The target is a helix-turn-helix protein from Bacillaceae.

Target sequence: MEEKLVFKKSFGKCLRQKRTESKLTLQQLGLKADLDDNYIGKIERGQKIPSVYIFTKLSESLDLNLQYFLHEVKEEMESELSSKKWQRLH

Starting minibinder sequence: NLSKKERLKIVLKEFFDYADKVIDIFEKGGRKEAYLSLKILKFIMESPAEEYLKSGKEYAERKKEIKKIVEELVKEADADQ

The two are predicted to dock like this:
């Protein structure tokens, strides 16, 4: 449960970073990926997990290196999970 | 000049190729290294919202196969504590 919540937030943060690096608004990415821009916004805020096919559309539209992107998500999760352990000890 | 549908099929294949690599690392003894990657794959593959990719029967069958393997390996890893 905790890992899934951290995953949602980490994935959304990494996705938002890639979108802003591409200089696209949510509306522009939505048009490019043929996806609802409100739904993309929910993913970026950590409220939704994209399915395989939605992730495929986002990856194609942002020209992501898929393996590298998922590695970045993993690293963000590891950092967040470690930080939460320290917060609980204090 | 690849069409958008062709590009999506290529990216989808890349996702499943990556999943195969993670499974292979896990099965060959890299369980600590692959554990979180395996969980990430599980979370993405269990998300239900999909009906708008008309990717064809072969990709649906491939997704079902990989999802089953990933779920089994995660259960094994969690049981080992």
């Amino acid at each position: 449960m905790e890992e899934k919540l951290v995953f949602k937030k980490s994935f959304g943060k990494c996705l938002r970073q890639k979108r802003t690096e591409s200089k696209l608004t949510l509306q522009q990415l939505g048009l490019k990926a043929d996806l609802d821009d409100n739904y993309i916004g929910k993913i970026e805020r950590g409220q939704k997990i994209p399915s395989v096919y939605i992730f495929t559309k986002l990856s194609e539209s942002l020209d992501l290196n898929l393996q590298y992107f998922l590695h970045e998500v993993k690293e963000e999760m590891e950092s967040e999970l470690s930080s939460k352990k320290w917060q609980r000890l204090h | 000049n690849l069409s958008k549908k062709e590009r999506l099929k290529i990216v989808l294949k890349e996702f499943f190729d990556y999943a195969d690599k993670v499974i292979d690392i896990f099965e060959k003894g890299g369980r600590k290294e692959a554990y979180l990657s395996l969980k990430i794959l599980k979370f993405i593959m269990e998300s239900p919202a999909e009906e708008y990719l008309k990717s064809g029967k072969e990709y649906a069958e491939r997704k079902k196969e990989i999802k089953k393997i990933v779920e089994e390996l995660v259960k094994e890893a969690d049981a080992d504590q």

However plausible they seem, the structures and binding effects described here were all predicted, and none was measured.

## Step 1: I44S

I44S, in the binder's second helix, ranked lower than the starting design, which remained the parent. The isoleucine had rested against the target's F7, V52 and F55, whereas serine only grazed that area. Binder F15 also exchanged target F55 for L70. New hydrogen bonds from binder E51 to the target backbone did not make up the difference, suggesting that this hydrophobic patch needs a sizeable nonpolar partner.

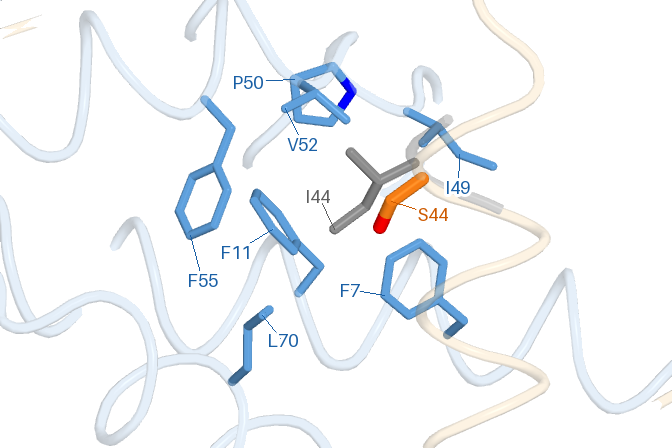
I44S is shown with the old side chain in gray, the new one in orange and target residues, including F7, V52 and F55, in blue. In every panel, a dashed line is a polar contact in that particular model; the text counts only contacts that most of the models share.

## Step 2: F15Y/Y18T

The first-helix pair F15Y/Y18T was predicted to be very harmful. Binder F15 had touched target V52, F55 and L66, and tyrosine kept only L66. Binder Y18 had lain along target L66, Q67 and L70, while the shorter threonine scarcely reached Q67. Both positions gave up hydrophobic contact, so either could have been responsible.

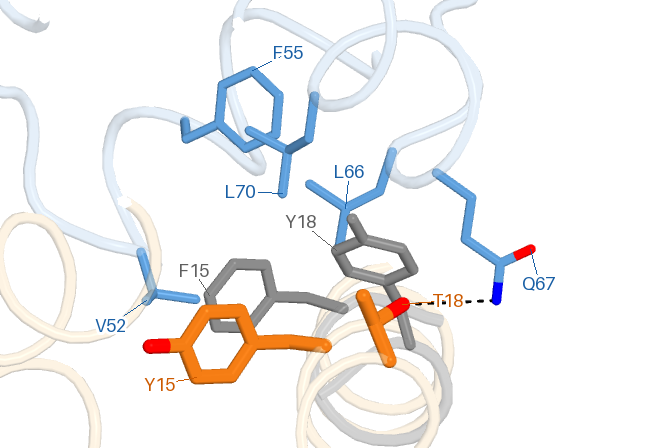
F15Y/Y18T is shown with target V52, F55, L66, Q67 and L70.

## Step 3: F16L/E50A

F16L/E50A ranked about level with the parent and was not kept. In the binder's first helix, F16 had only brushed target V52, and leucine made no lasting contact. In the third, alanine removed the hydrogen bond and packing between E50 and target S51. Neither original side chain appeared essential.

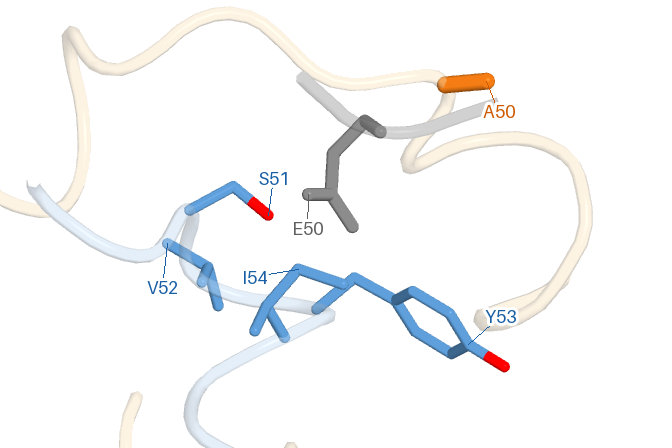
E50A is shown beside target S51, V52, Y53 and I54.

## Step 4: E33D

E33D, in the second helix, ranked far lower. The glutamate had hydrogen-bonded to target K74 through its backbone, and the variant could not be placed reliably on the target. That contact does not explain the result, since aspartate offers the same backbone and charge. Its weaker preference for helices may have unsettled this part of the binder.

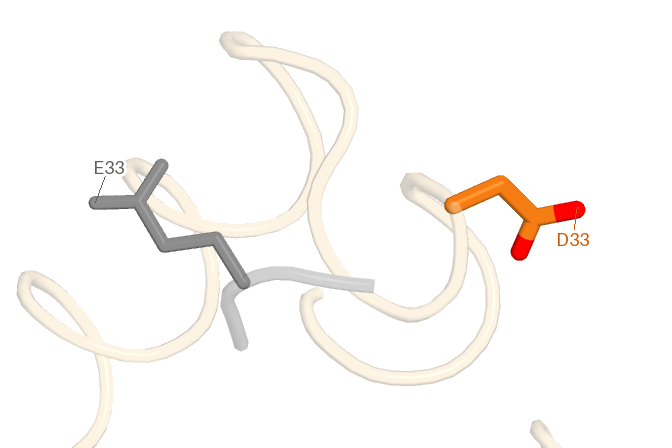
E33D is shown laid onto the parent's pose, with no target residue near enough to draw.

## Step 5: F15Y/L36F

Combining F15Y with the second-helix substitution L36F was predicted to do considerable harm. The tyrosine held target V52 and L66 but again lost F55. The new phenylalanine kept target M77 and E78 and traded K74 for L81. The whole binder shifted, with its K4 losing a hydrogen bond to target K32 and its L8 moving from target K57 and E60 to Y53. One or both larger side chains may have fitted poorly in the original orientation.

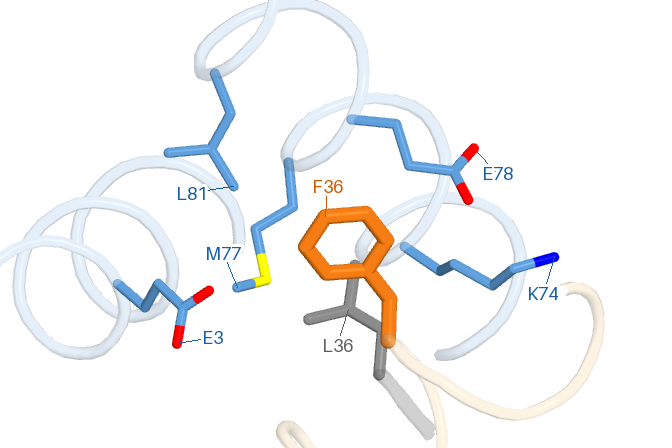
L36F is shown with target K74, M77, E78 and L81.

## Step 6: L12Y

L12Y was predicted to be harmless, though it offered no gain and was set aside. This first-helix position swapped its contact with target T56 for one with V52, and binder F16 also settled against V52. The site seemed able to accommodate a ring by changing partners.

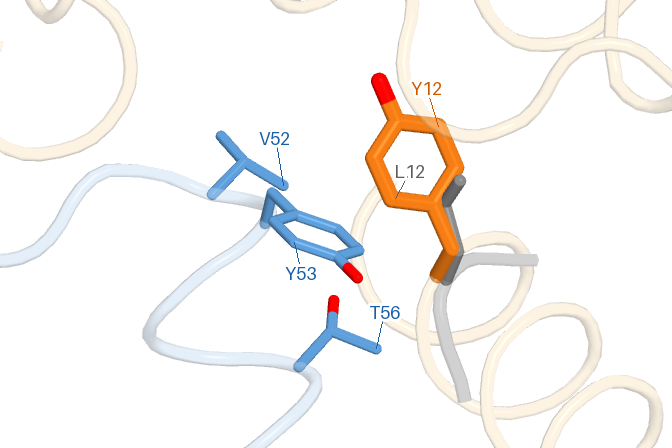
L12Y is shown near target V52, Y53 and T56.

## Step 7: E33L/E46W

With E33L/E46W, the design ranked far below the parent. Binder E33 had made the backbone hydrogen bond to target K74, and E46, in the loop after the second helix, had formed a salt bridge with target K4. No dependable arrangement of the complex emerged, so the new contacts could not be read. Leucine favors helices, so if position 33 was responsible here too, helix preference alone cannot explain its sensitivity.

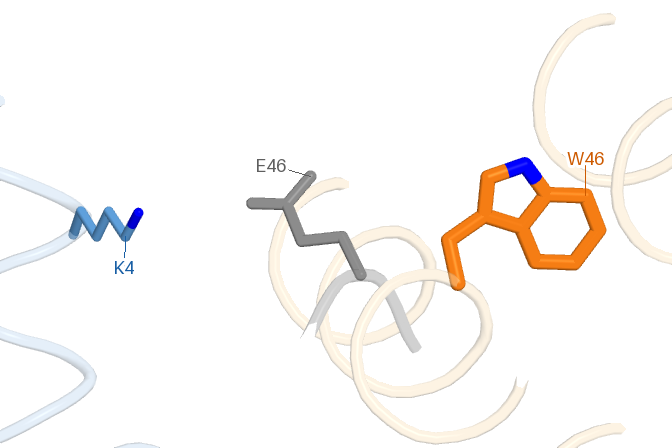
E46W is shown with target K4.

## Step 8: I40R/F43I

I40R/F43I, both in the second helix, was predicted to be severely harmful. Binder I40 had nestled among target F7, K74 and M77, and binder F43 against target E3, K4 and F7. The variant's position on the target was left uncertain. Putting a charge into a largely nonpolar contact is a plausible cause, but the aromatic ring was lost at the same time and may have contributed.

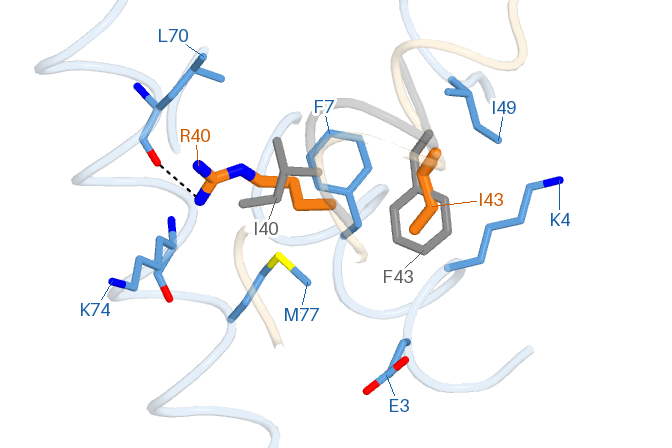
I40R/F43I is shown with target residues including E3, K4, F7, K74 and M77.

## Step 9: L36F/F43V

Another second-helix pair, L36F/F43V, ranked much lower. At position 36, phenylalanine retained target K74, M77 and E78 and added L81. At 43, valine kept target F7 and reached I49 but let go of E3 and K4. The smaller, branched valine may have covered that surface poorly. However, L36F was also present in step 5, and its extra contact need not have meant a better fit.

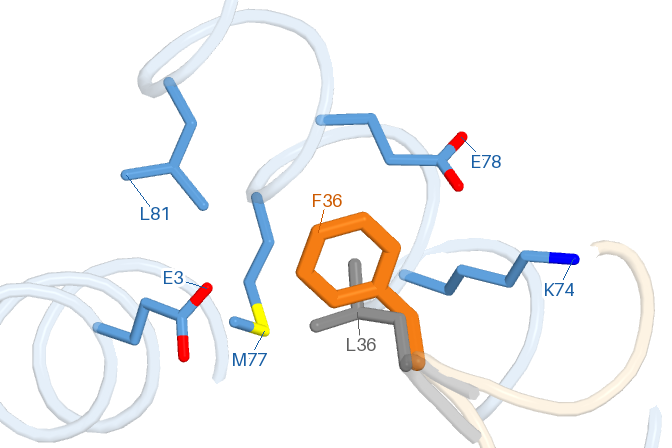
L36F is shown among target E3, K74, M77, E78 and L81.

## Step 10: K4R

K4R, early in the binder's first helix, left the ranking essentially unchanged and was not carried forward. Lysine had hydrogen-bonded to the backbone of target K32. Arginine instead bonded to the backbone of target A33, leaned on that residue and formed a salt bridge with E60. Either long, positive side chain apparently served equally well.

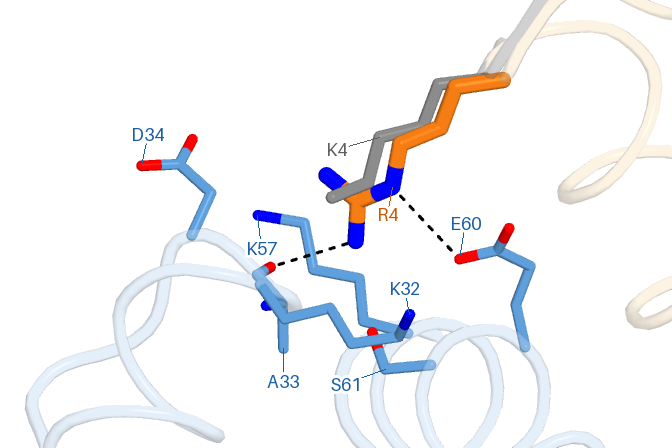
Binder K4R is shown with target residues including K32, A33 and E60.

## Step 11: V11D

The prediction for V11D, in the first helix, was harmful. Valine had sat against target T56 and E60, and aspartate kept T56 while bringing its negative charge close to that of E60. Binder L8 also lost target K57 and E60, and binder K4 lost its hydrogen bond to target K32. Repulsion between the carboxylates probably disturbed this end of the helix.

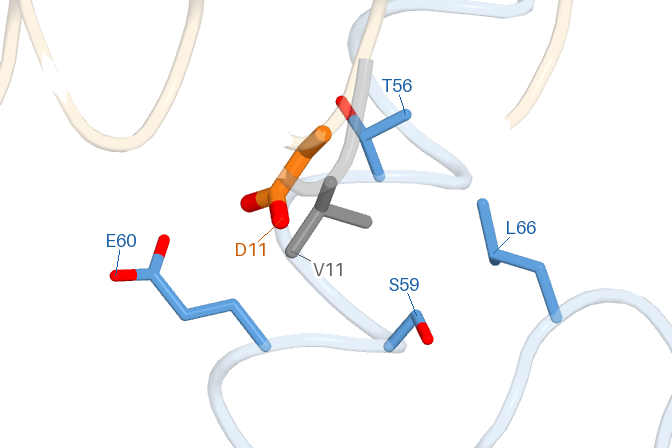
V11D is shown with target T56, S59, E60 and L66.

## Step 12: Y35R/I44L

Y35R/I44L, in the second helix, ranked higher and became the new parent. Tyrosine had made only glancing contact with target E3, whereas arginine formed a salt bridge with it. Leucine at 44 gave up target V52 but stayed against F7 and F55, preserving nonpolar contact that serine had lost in step 1. The gain could have come from the charge pair, the leucine's shape or both, since neither substitution was tried alone.

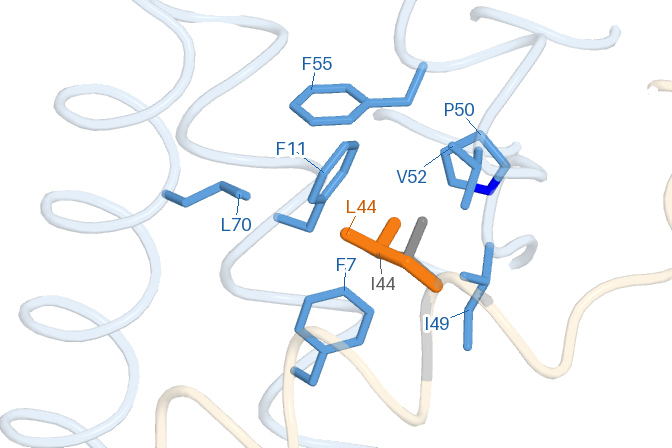
I44L is shown with target residues including F7, F11, V52 and F55.

## Step 13: K63Y

In the fourth helix, K63Y was predicted to be helpful and was carried forward. The parent's lysine only skimmed target V52, while tyrosine made full contact with it. Elsewhere, binder Y52 gained a contact with target Y53 as binder K54 lost one. A broad aromatic face probably covered the valine's methyl groups better than a flexible, charged chain could.

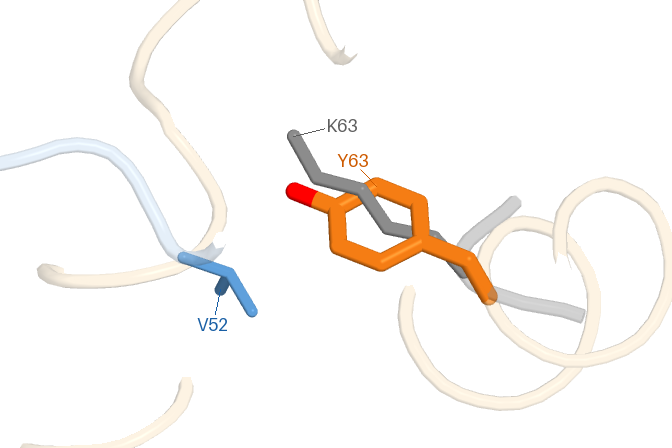
K63Y is shown beside target V52.

## Step 14: R7N

R7N ranked neither higher nor lower, and the parent stayed as it was. The first-helix arginine had formed a salt bridge with target E60. Asparagine remained against that glutamate and hydrogen-bonded to it, while binder L36 picked up target L81. A neutral hydrogen-bond donor seemed sufficient here.

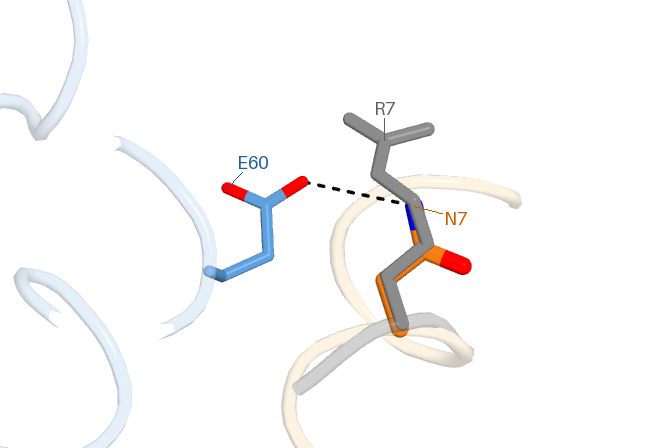
R7N is shown with target E60.

## Step 15: V11Y/K21T

Together, the first-helix substitutions V11Y/K21T were predicted to be harmless, but they were not adopted. Tyrosine kept the valine's contacts with target T56 and E60, added S59 and L66, and hydrogen-bonded to D63. Against that, threonine lost the lysine's hydrogen bond to target Q67, and binder F15 lost target L66. Gains and losses may have cancelled. Position 11 evidently had room for a ring, which fits charge having been the difficulty with aspartate.

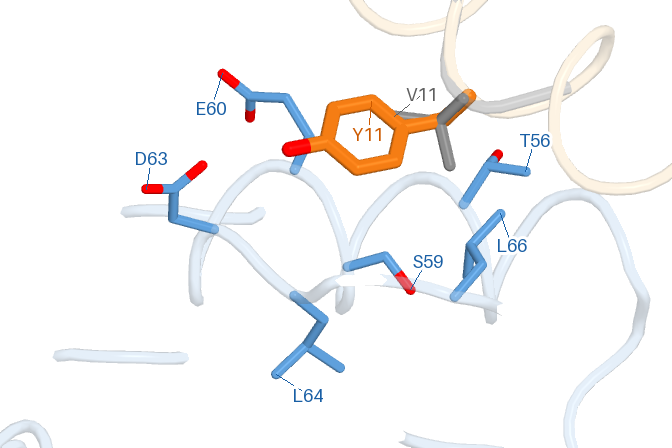
V11Y is shown with target residues including T56, S59, E60, D63 and L66.

## Step 16: Y52L/S55L

The third-helix pair Y52L/S55L ranked above the parent and replaced it. Binder Y52 had touched target V52 and Y53, and leucine retained only Y53. Binder S55 had made no persistent contact, but leucine there also reached target Y53, and binder K54 returned to it. Gathering aliphatic chains around this ring likely helped to bury it, although the contributions of the two leucines could not be separated.

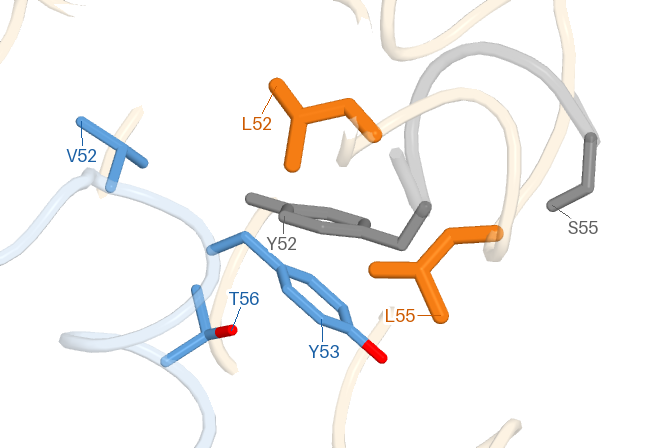
Y52L/S55L is shown with target V52, Y53 and T56.

## Step 17: L8N/D17Q

L8N/D17Q made no appreciable difference to the ranking and was left behind. In the first helix, L8 had lain against target K57 and E60, which asparagine only grazed, and binder K4 lost its salt bridge to E60. Position 17 stayed at the fringe of target Q67 with either side chain. Nonpolar contact with this charged surface appeared dispensable.

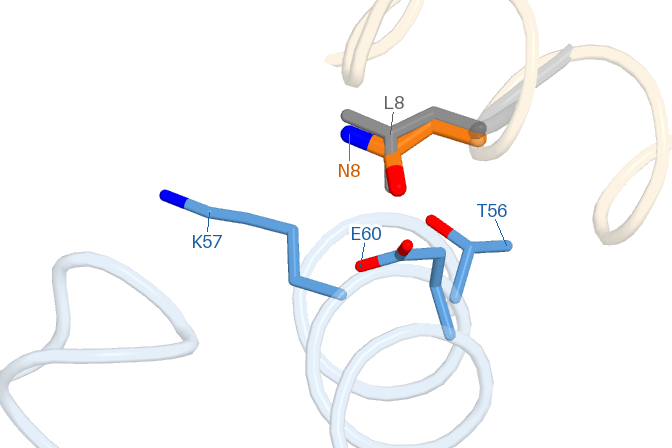
L8N is shown near target T56, K57 and E60.

## Step 18: F43M

F43M, in the second helix, was predicted to be harmless, and the parent kept its phenylalanine. Methionine maintained contact with target K4 and F7 but not E3, and binder L44 lost target F11. An aromatic ring therefore seemed unnecessary at 43. A long, flexible chain may suit the site better than isoleucine or valine, though those were only tried alongside other substitutions.

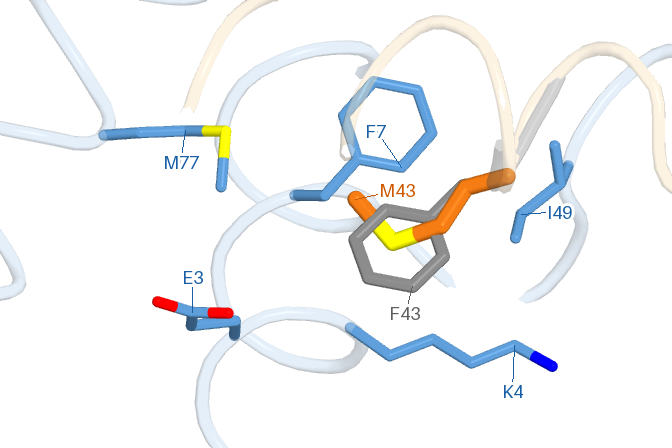
F43M is shown with target E3, K4, F7, I49 and M77.

## Step 19: E46W/K54Y

E46W/K54Y ranked on a par with the parent and was not retained. In the binder's loop, tryptophan exchanged the salt bridge with target K4 for contact with I49, P50 and S51, including hydrogen bonding to the backbone of I49 and P50. In the third helix, tyrosine met target Y53 as lysine had. The tolerance of E46W here points to E33L as the likelier problem in step 7, although the parent and the accompanying substitution differed.

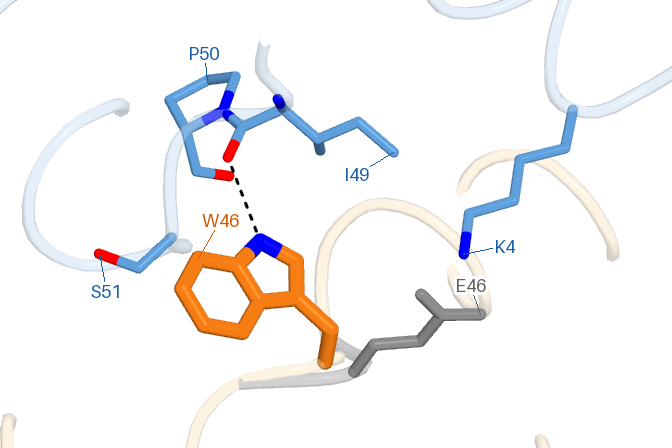
E46W is shown with target K4, I49, P50 and S51.

## The resulting design

The best design came from step 16. It carried Y35R/I44L/Y52L/S55L/K63Y and ranked far higher than the start, with a confidently predicted interface.

Final sequence: NLSKKERLKIVLKEFFDYADKVIDIFEKGGRKEARLSLKILKFLMESPAEELLKLGKEYAERYKEIKKIVEELVKEADADQ

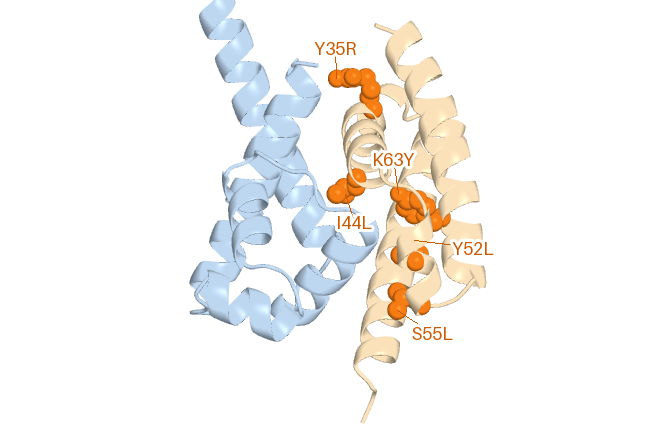
The whole final complex is shown with the target in pale blue, the binder in pale orange and the side chains that differ from the start as orange spheres.

The predictions favored a binder that covered the target's hydrophobic surface around F7, F11, F55, L66, L70 and M77. Binder F15, Y18, L36, I40, F43 and L44 supplied that cover. Position 44 called for a substantial aliphatic chain, and 43 accepted phenylalanine or methionine. The higher-ranking designs extended the cover with a tyrosine at 63 against target V52 and leucines at 52 and 55, tested together, against target Y53.

Around this core, the predictions favored complementary polar groups, with binder R35 and K39 facing target E3, and a positive or hydrogen-bonding side chain at binder position 7 facing target E60. Binder positions 4, 8, 12, 46 and 50 tolerated change in at least one variant, and extra contacts alone did not ensure a higher rank.

The clearest things to avoid, according to the predictions, were a small polar residue at binder position 44, a negative charge at 11 and replacement of E33, whose role the contacts left unexplained. F15Y, Y18T, L36F, I40R and the β-branched residues at 43 appeared only in pairs, all of which ranked far lower, so the safer choice was to keep these core positions uncharged and close to their original size and shape.